# Tuning a minibinder against PaRep2b

The target is the PaRep2b protein from Pyrobaculum aerophilum.

Target sequence: MAKARGLPELVEEYLKPAIEAETVDPRGLVVEEAERGIKAVIRDVRVMREGGRPRVIVEYEVNGVTKSFSFIWGVTTRGRVIAGVNLNDERALALAALLDDETIRGKRNVVTLYAKHLFALARLKGVGWELLSWYAGVMRE

Starting binder: ESDYLSKKDIEAFKRALKILEDHVKKNPDDPNLPPMKAVIKRVRRILAKLDKTGTISKDELIFLIFFYQTVREDLQQ

Backbone model:
Amino acid sequence: MAKARGLPELVEEYLKPAIEAETVDPRGLVVEEAERGIKAVIRDVRVMREGGRPRVIVEYEVNGVTKSFSFIWGVTTRGRVIAGVNLNDERALALAALLDDETIRGKRNVVTLYAKHLFALARLKGVGWELLSWYAGVMRE
Amino acid sequence: ESDYLSKKDIEAFKRALKILEDHVKKNPDDPNLPPMKAVIKRVRRILAKLDKTGTISKDELIFLIFFYQTVREDLQQ
């Protein structure tokens, strides 16, 4: 049975690495899945507001063809931030690298994203301010 | 003071806040100023709560971590 994270666990898992991590620009990031013969390049990550909620749009390129997918962040009735994203092999490869979460790799279904993935998006250049501002407006005390 | 945040952690948040505050003063034409100003207000409130009470909520800690990463990514040179 999964246990909810406490404050010390959040500090150890997210704050300590964030202090030490190097910055990453997602544009131009090459991602590969050798077993499936996939090589993709992240071209852009943008945030737009849709009904007050942030929609994240990911553009990537495979074999000279630009493709995109998106997902929108929301809050459950219990106050947890989540997003649902429909994945195929290419999207999963791109998103796993983008979010630094290997458990996403190879998924071919709707996957739920959580606060830790919102953190990962915030470390991407040019993406964080709109997400952070939205989170400030929906967070519970 | 806090069981989960060292003095160094708290100073890291304060340094990031100073960086953002200085950025806002020096860059009045930055299109991100409205969200940056909102963030400054919330971080100040959270840090004041931490100083006064010794603790903050889980969501407030998540916000501070998120804030720290955003400042480092976008504003640190």

Every structure and effect below is computed rather than measured, resting on how a model predicts and rates the interface.

## Trial 1: M36Q

Problem: What does a polar side chain do at position 36, in the binder's second helix?

Solution: M36Q leaves predicted binding about the same, so the starting design remains the current lead. Glutamine rests against target W129 as methionine does, suggesting that this contact tolerates a polar tip.

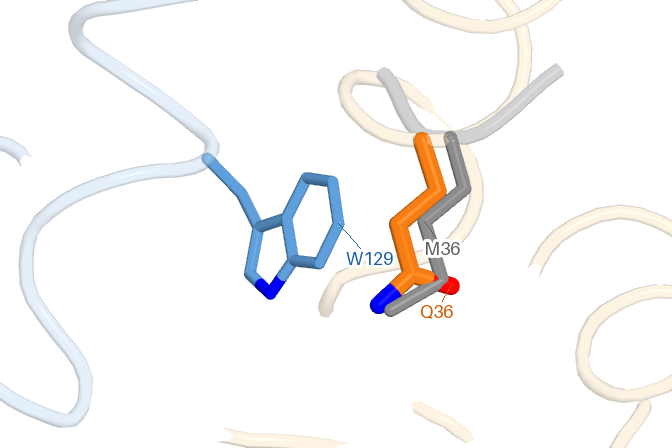
M36Q beside target W129, with the old side chain gray, the new one orange and target residues blue. In every panel, a dashed line is a polar contact in that particular model; the discussion ignores those that don't recur across predictions.

## Trial 2: V39I, F63V, Y68L

Problem: How does the binder fare with a larger residue in helix 2 and two fewer rings in helix 3?

Solution: V39I, F63V and Y68L come out level in the prediction and are not kept. I39 trades target W129 for S133, V63 loses target L132 and M139, and L68 only grazes the target. The contacts don't explain why thinner packing costs so little.

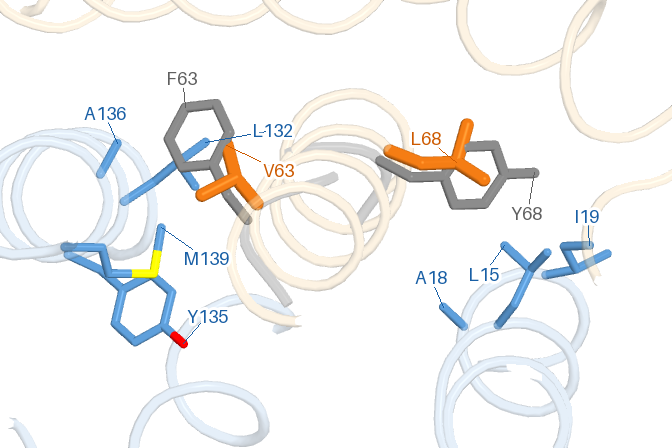
F63V and Y68L with target A18, I19, L132, Y135 and M139.

## Trial 3: F63W, Y68F, D74I

Problem: What follows from making helix 3 more hydrophobic?

Solution: F63W, Y68F and D74I make a far poorer predicted binder and are dropped. The model cannot place this variant reliably. Isoleucine cannot form D74's hydrogen bonds to target G126 and W129, and tryptophan may crowd position 63, but neither cause is isolated.

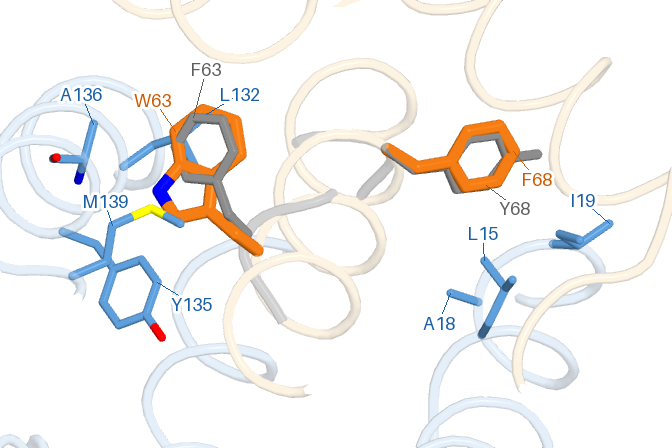
F63W and Y68F laid onto the earlier pose, near target I19, L132 and Y135.

## Trial 4: F63Y

Problem: Does adding a hydroxyl to binder F63 matter?

Solution: F63Y is predicted to improve binding and becomes the current lead. Tyrosine preserves the ring's contacts with target L132, Y135, A136 and M139 and adds a hydrogen bond to the L132 backbone. The site seems to suit a ring with some polarity.

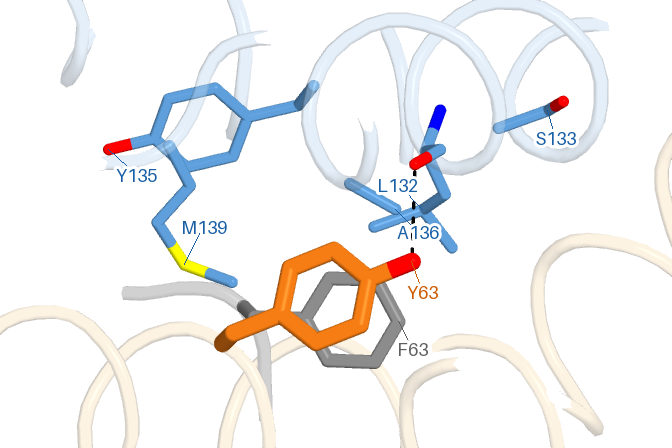
F63Y among target L132, Y135, A136 and M139.

## Trial 5: P35N, T70Q

Problem: How do amides in helices 2 and 3 behave near target W129?

Solution: With P35N and T70Q, the modelled interaction gets stronger, and both join the current lead. N35 retains proline's contacts with target W129 and E130 while adding hydrogen bonds to E130 and S133. The longer Q70 reaches target G128 as well as W129 and L132. Either substitution could supply the gain.

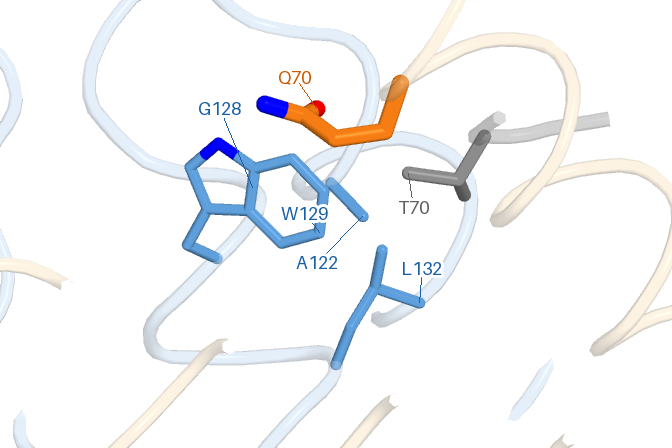
T70Q with target G128, W129 and L132.

## Trial 6: N35H, F66L

Problem: What if helix 2 gains a ring and helix 3 loses one?

Solution: N35H and F66L make little predicted difference, and the current lead stays. H35 keeps asparagine's neighbours without its hydrogen bonds. L66 holds on to target F119 and adds L15 and L132, so the two changes may offset each other.

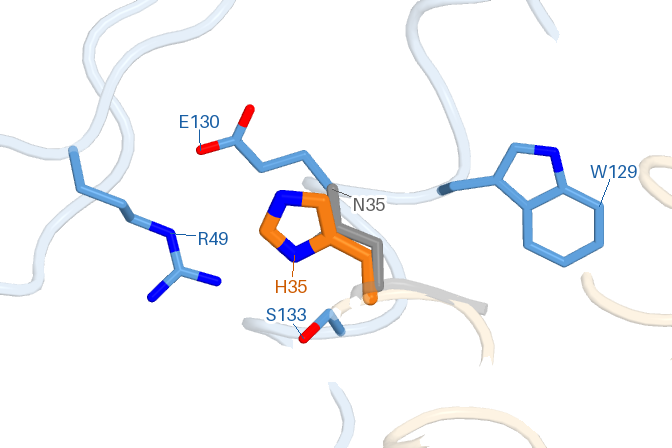
N35H beside target W129, E130 and S133.

## Trial 7: N35V, R42Q, F67S

Problem: How does a less polar helix 2 combine with a serine in helix 3?

Solution: N35V, R42Q and F67S come out far behind in the prediction and are discarded. V35 cannot hydrogen-bond to target E130 or S133. Q42 keeps arginine's backbone bond to target A136 but loses those to M139 and R140. Position 67 only brushes target L132 either way, though its ring may support the binder's own fold.

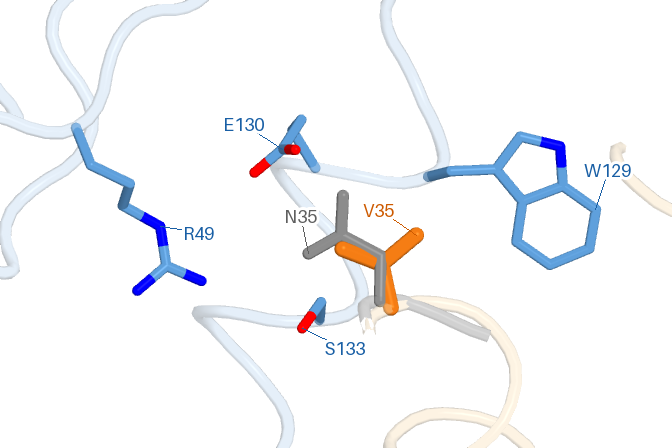
N35V with target W129, E130 and S133.

## Trial 8: E60H, E73A

Problem: What comes of replacing two glutamates in helix 3?

Solution: E60H and E73A leave the modelled interaction essentially unchanged and are not retained. H60 turns glancing contacts into packing against target M139 and E141, plus a hydrogen bond to the R140 backbone. The short A73 loosens contact with target T23, possibly cancelling a gain.

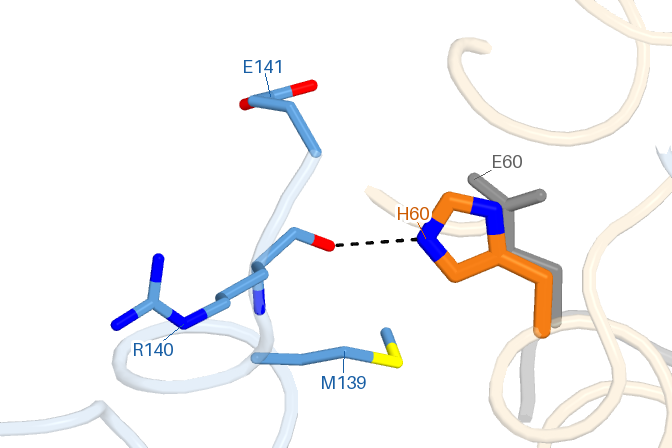
E60H near target M139, R140 and E141.

## Trial 9: A38R, I56L, E73M

Problem: What happens when three lightly engaged positions change?

Solution: A38R, I56L and E73M give a better predicted binder, now the current lead. In helix 2, where alanine hardly reaches the target, R38 hydrogen-bonds to target S133 despite the like charge of target R49 nearby. M73 extends glutamate's contact with target T23 to A21 and E22. Loop residue 56 still only skims target L7, so the other two seem likelier contributors.

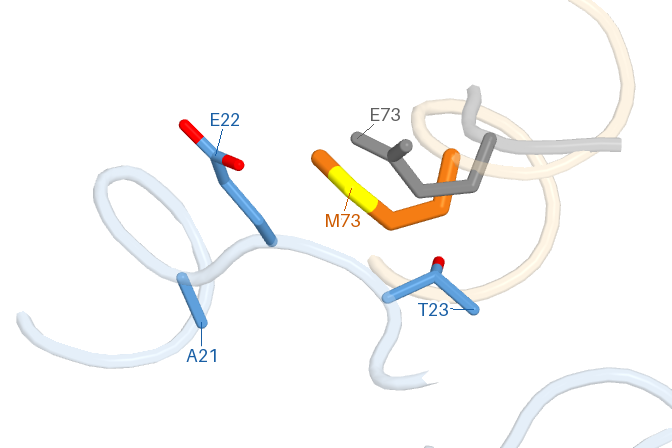
E73M alongside target A21, E22 and T23.

## Trial 10: L61Q, I65V, R72E

Problem: How does helix 3 respond to an amide, a shorter branch and a charge reversal?

Solution: L61Q, I65V and R72E are predicted to impair binding and are set aside. Q61 gives up leucine's hydrophobic packing with target L7 and V11, which V65 picks up while leaving target Y14. E72 loses arginine's hydrogen bonds to the target backbone at A18, I19 and A21, probably because glutamate cannot donate to carbonyls.

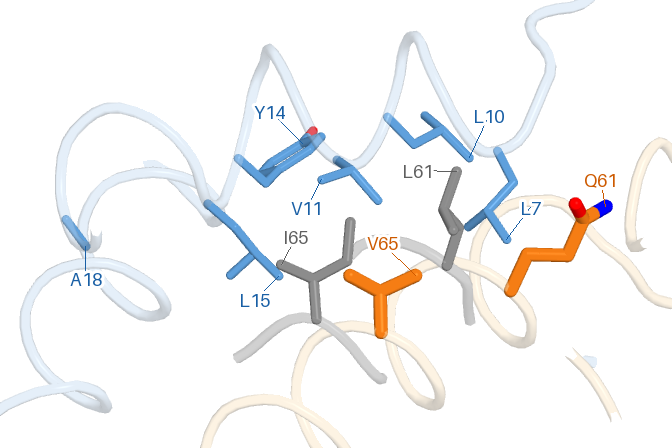
I65V and L61Q with target L7, V11, Y14 and L15.

## Trial 11: K58T, E60L, Q69L

Problem: What does reducing charge and polarity along helix 3 do?

Solution: The modelled interaction gets weaker with K58T, E60L and Q69L, so the current lead stands. T58 keeps target L10 but loses L7 and lysine's hydrogen bond to the R5 backbone, plausibly through shorter reach. L69 slips away from target A18, although L60 sits more closely against target M139.

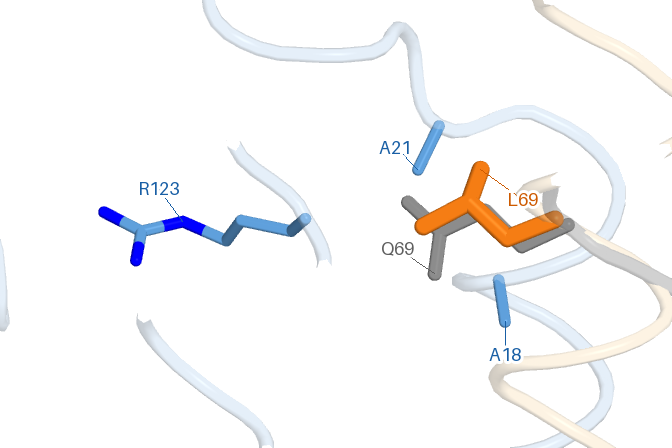
Q69L near target A18, A21 and R123.

## Trial 12: R42W, I62S

Problem: How does a large ring in helix 2 pair with a small polar residue in helix 3?

Solution: R42W and I62S yield a poorer predicted binder and are dropped. W42 still lies against target A136 and M139 but lacks arginine's backbone bonds to A136 and R140. S62 keeps target F119 while losing L10 and Y14, probably underfilling that hydrophobic patch.

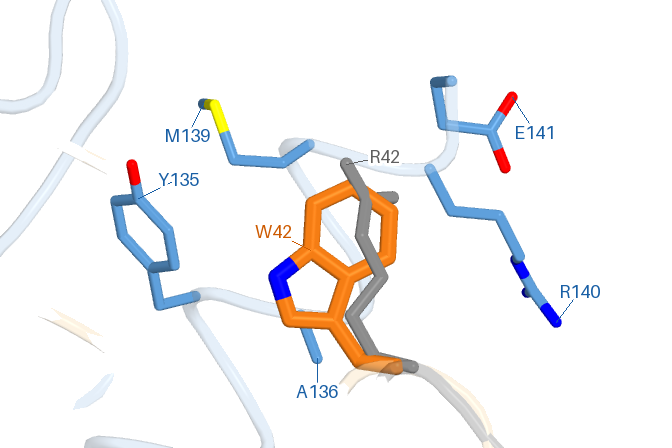
R42W with target A136, M139 and R140.

## Trial 13: F66L

Problem: What does leucine at binder position 66 do alone?

Solution: F66L roughly ties with the current lead in the prediction and is not adopted. Leucine keeps target F119 and exchanges Y14 for R123 and L132. Hydrophobic bulk appears sufficient here, with or without a ring.

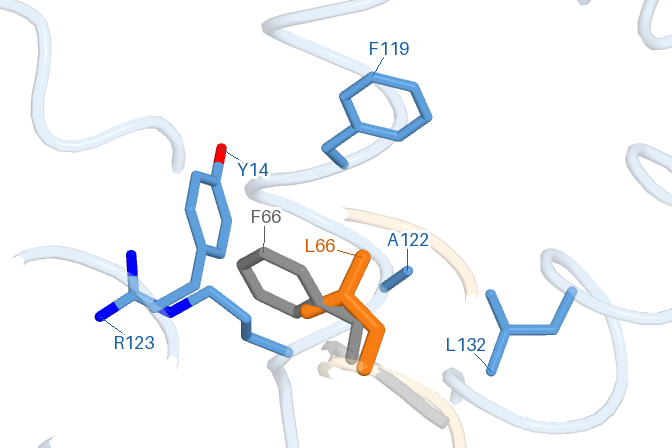
F66L among target Y14, F119, R123 and L132.

## Trial 14: R38E, F67S

Problem: What if a negative charge faces target R49 while binder position 67 shrinks?

Solution: R38E and F67S are predicted to impair binding severely and are rejected. No dependable bound arrangement emerges, so contacts cannot explain the result. Both trials containing F67S fall far behind, suggesting a structural role for the ring, but neither tests it alone.

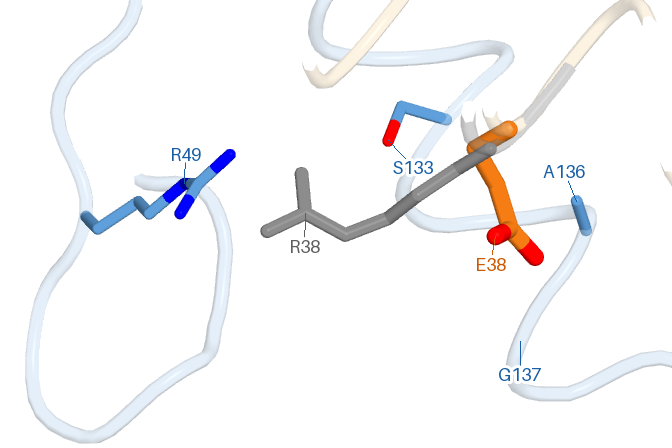
R38E laid onto the earlier pose, near target R49 and S133.

## Trial 15: Y63R

Problem: How does a positive charge fare at binder position 63?

Solution: Y63R makes the modelled interaction far weaker, so tyrosine stays. Arginine abandons the site formed by target F119, L132, Y135, A136 and M139 and lies against target R140. Lost packing and charge repulsion are both plausible causes.

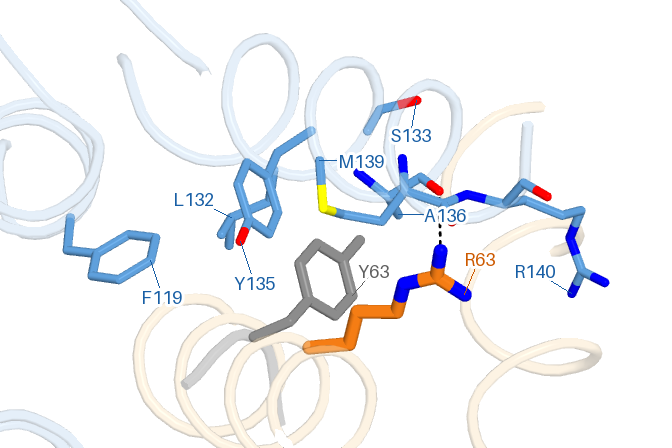
Y63R with target L132, Y135, M139 and R140.

## Trial 16: Y63H

Problem: What about a smaller polar ring at that position?

Solution: Y63H is a comparable predicted binder, and the current lead is unchanged. Histidine keeps target L132, Y135, A136 and M139 but loses F119 and the backbone hydrogen bond, so that bond appears dispensable.

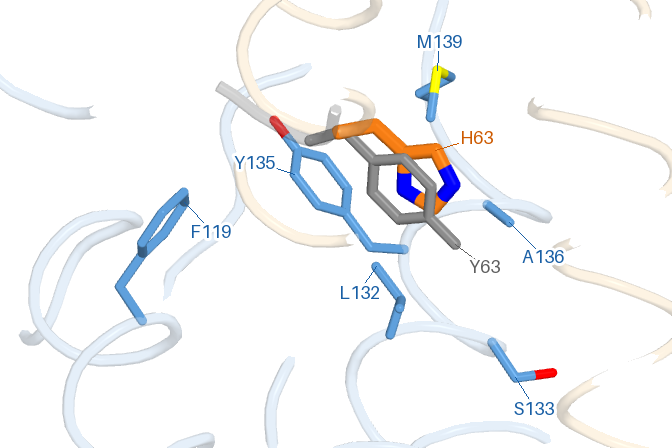
Y63H among target L132, Y135, A136 and M139.

## Trial 17: I62V, V71Y

Problem: What results from trimming one helix 3 residue and enlarging another?

Solution: I62V and V71Y finish far behind in the prediction and are not kept. The variant's placement is too uncertain to read contacts. Valine may weaken I62's packing with target L10, Y14 and F119, or tyrosine may not fit where V71 just brushes target W129.

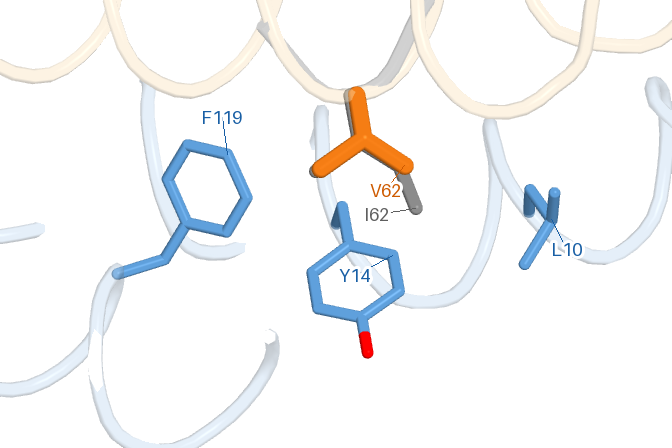
I62V laid onto the earlier pose, with target L10, Y14 and F119.

## What the predictions favor

The best design carries F63Y, P35N, T70Q, A38R, I56L and E73M. It is a far better predicted binder than the start, with a confidently modelled interface.

Final binder: ESDYLSKKDIEAFKRALKILEDHVKKNPDDPNLPNMKRVIKRVRRILAKLDKTGTLSKDELIYLIFFYQQVRMDLQQ

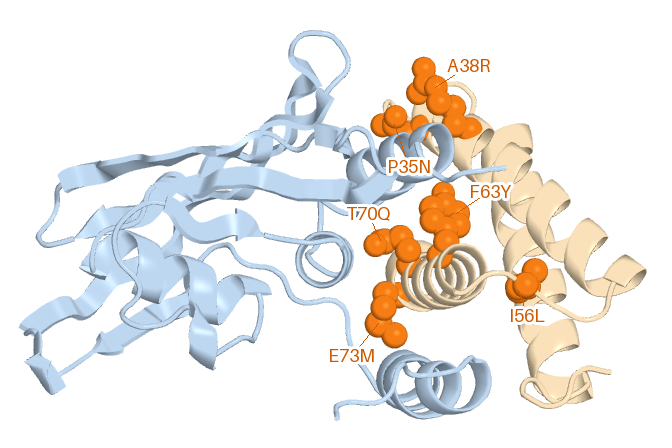
The final complex, with the target pale blue, the binder pale orange and changed side chains as orange spheres.

The predictions favor hydrophobic side chains at binder positions 61, 62, 65 and 66, covering the target patch around L7, L10, Y14 and F119. Position 63 has the most direct evidence: tyrosine beats phenylalanine, and histidine roughly matches tyrosine.

Around this core, they favor hydrogen bonding, with binder N35 and R38 near target S133, and long donors at binder R42, K58 and R72 reaching the target backbone. Binder Q70 and D74 engage target W129, while M73 covers target A21 to T23. Evidence for these comes from grouped substitutions.

The clearest thing to avoid is arginine at 63. With less certainty, the predictions also discourage shrinking I62 or F67, making L61 polar, enlarging V71, removing the long donors, and combining F63W with Y68F and D74I.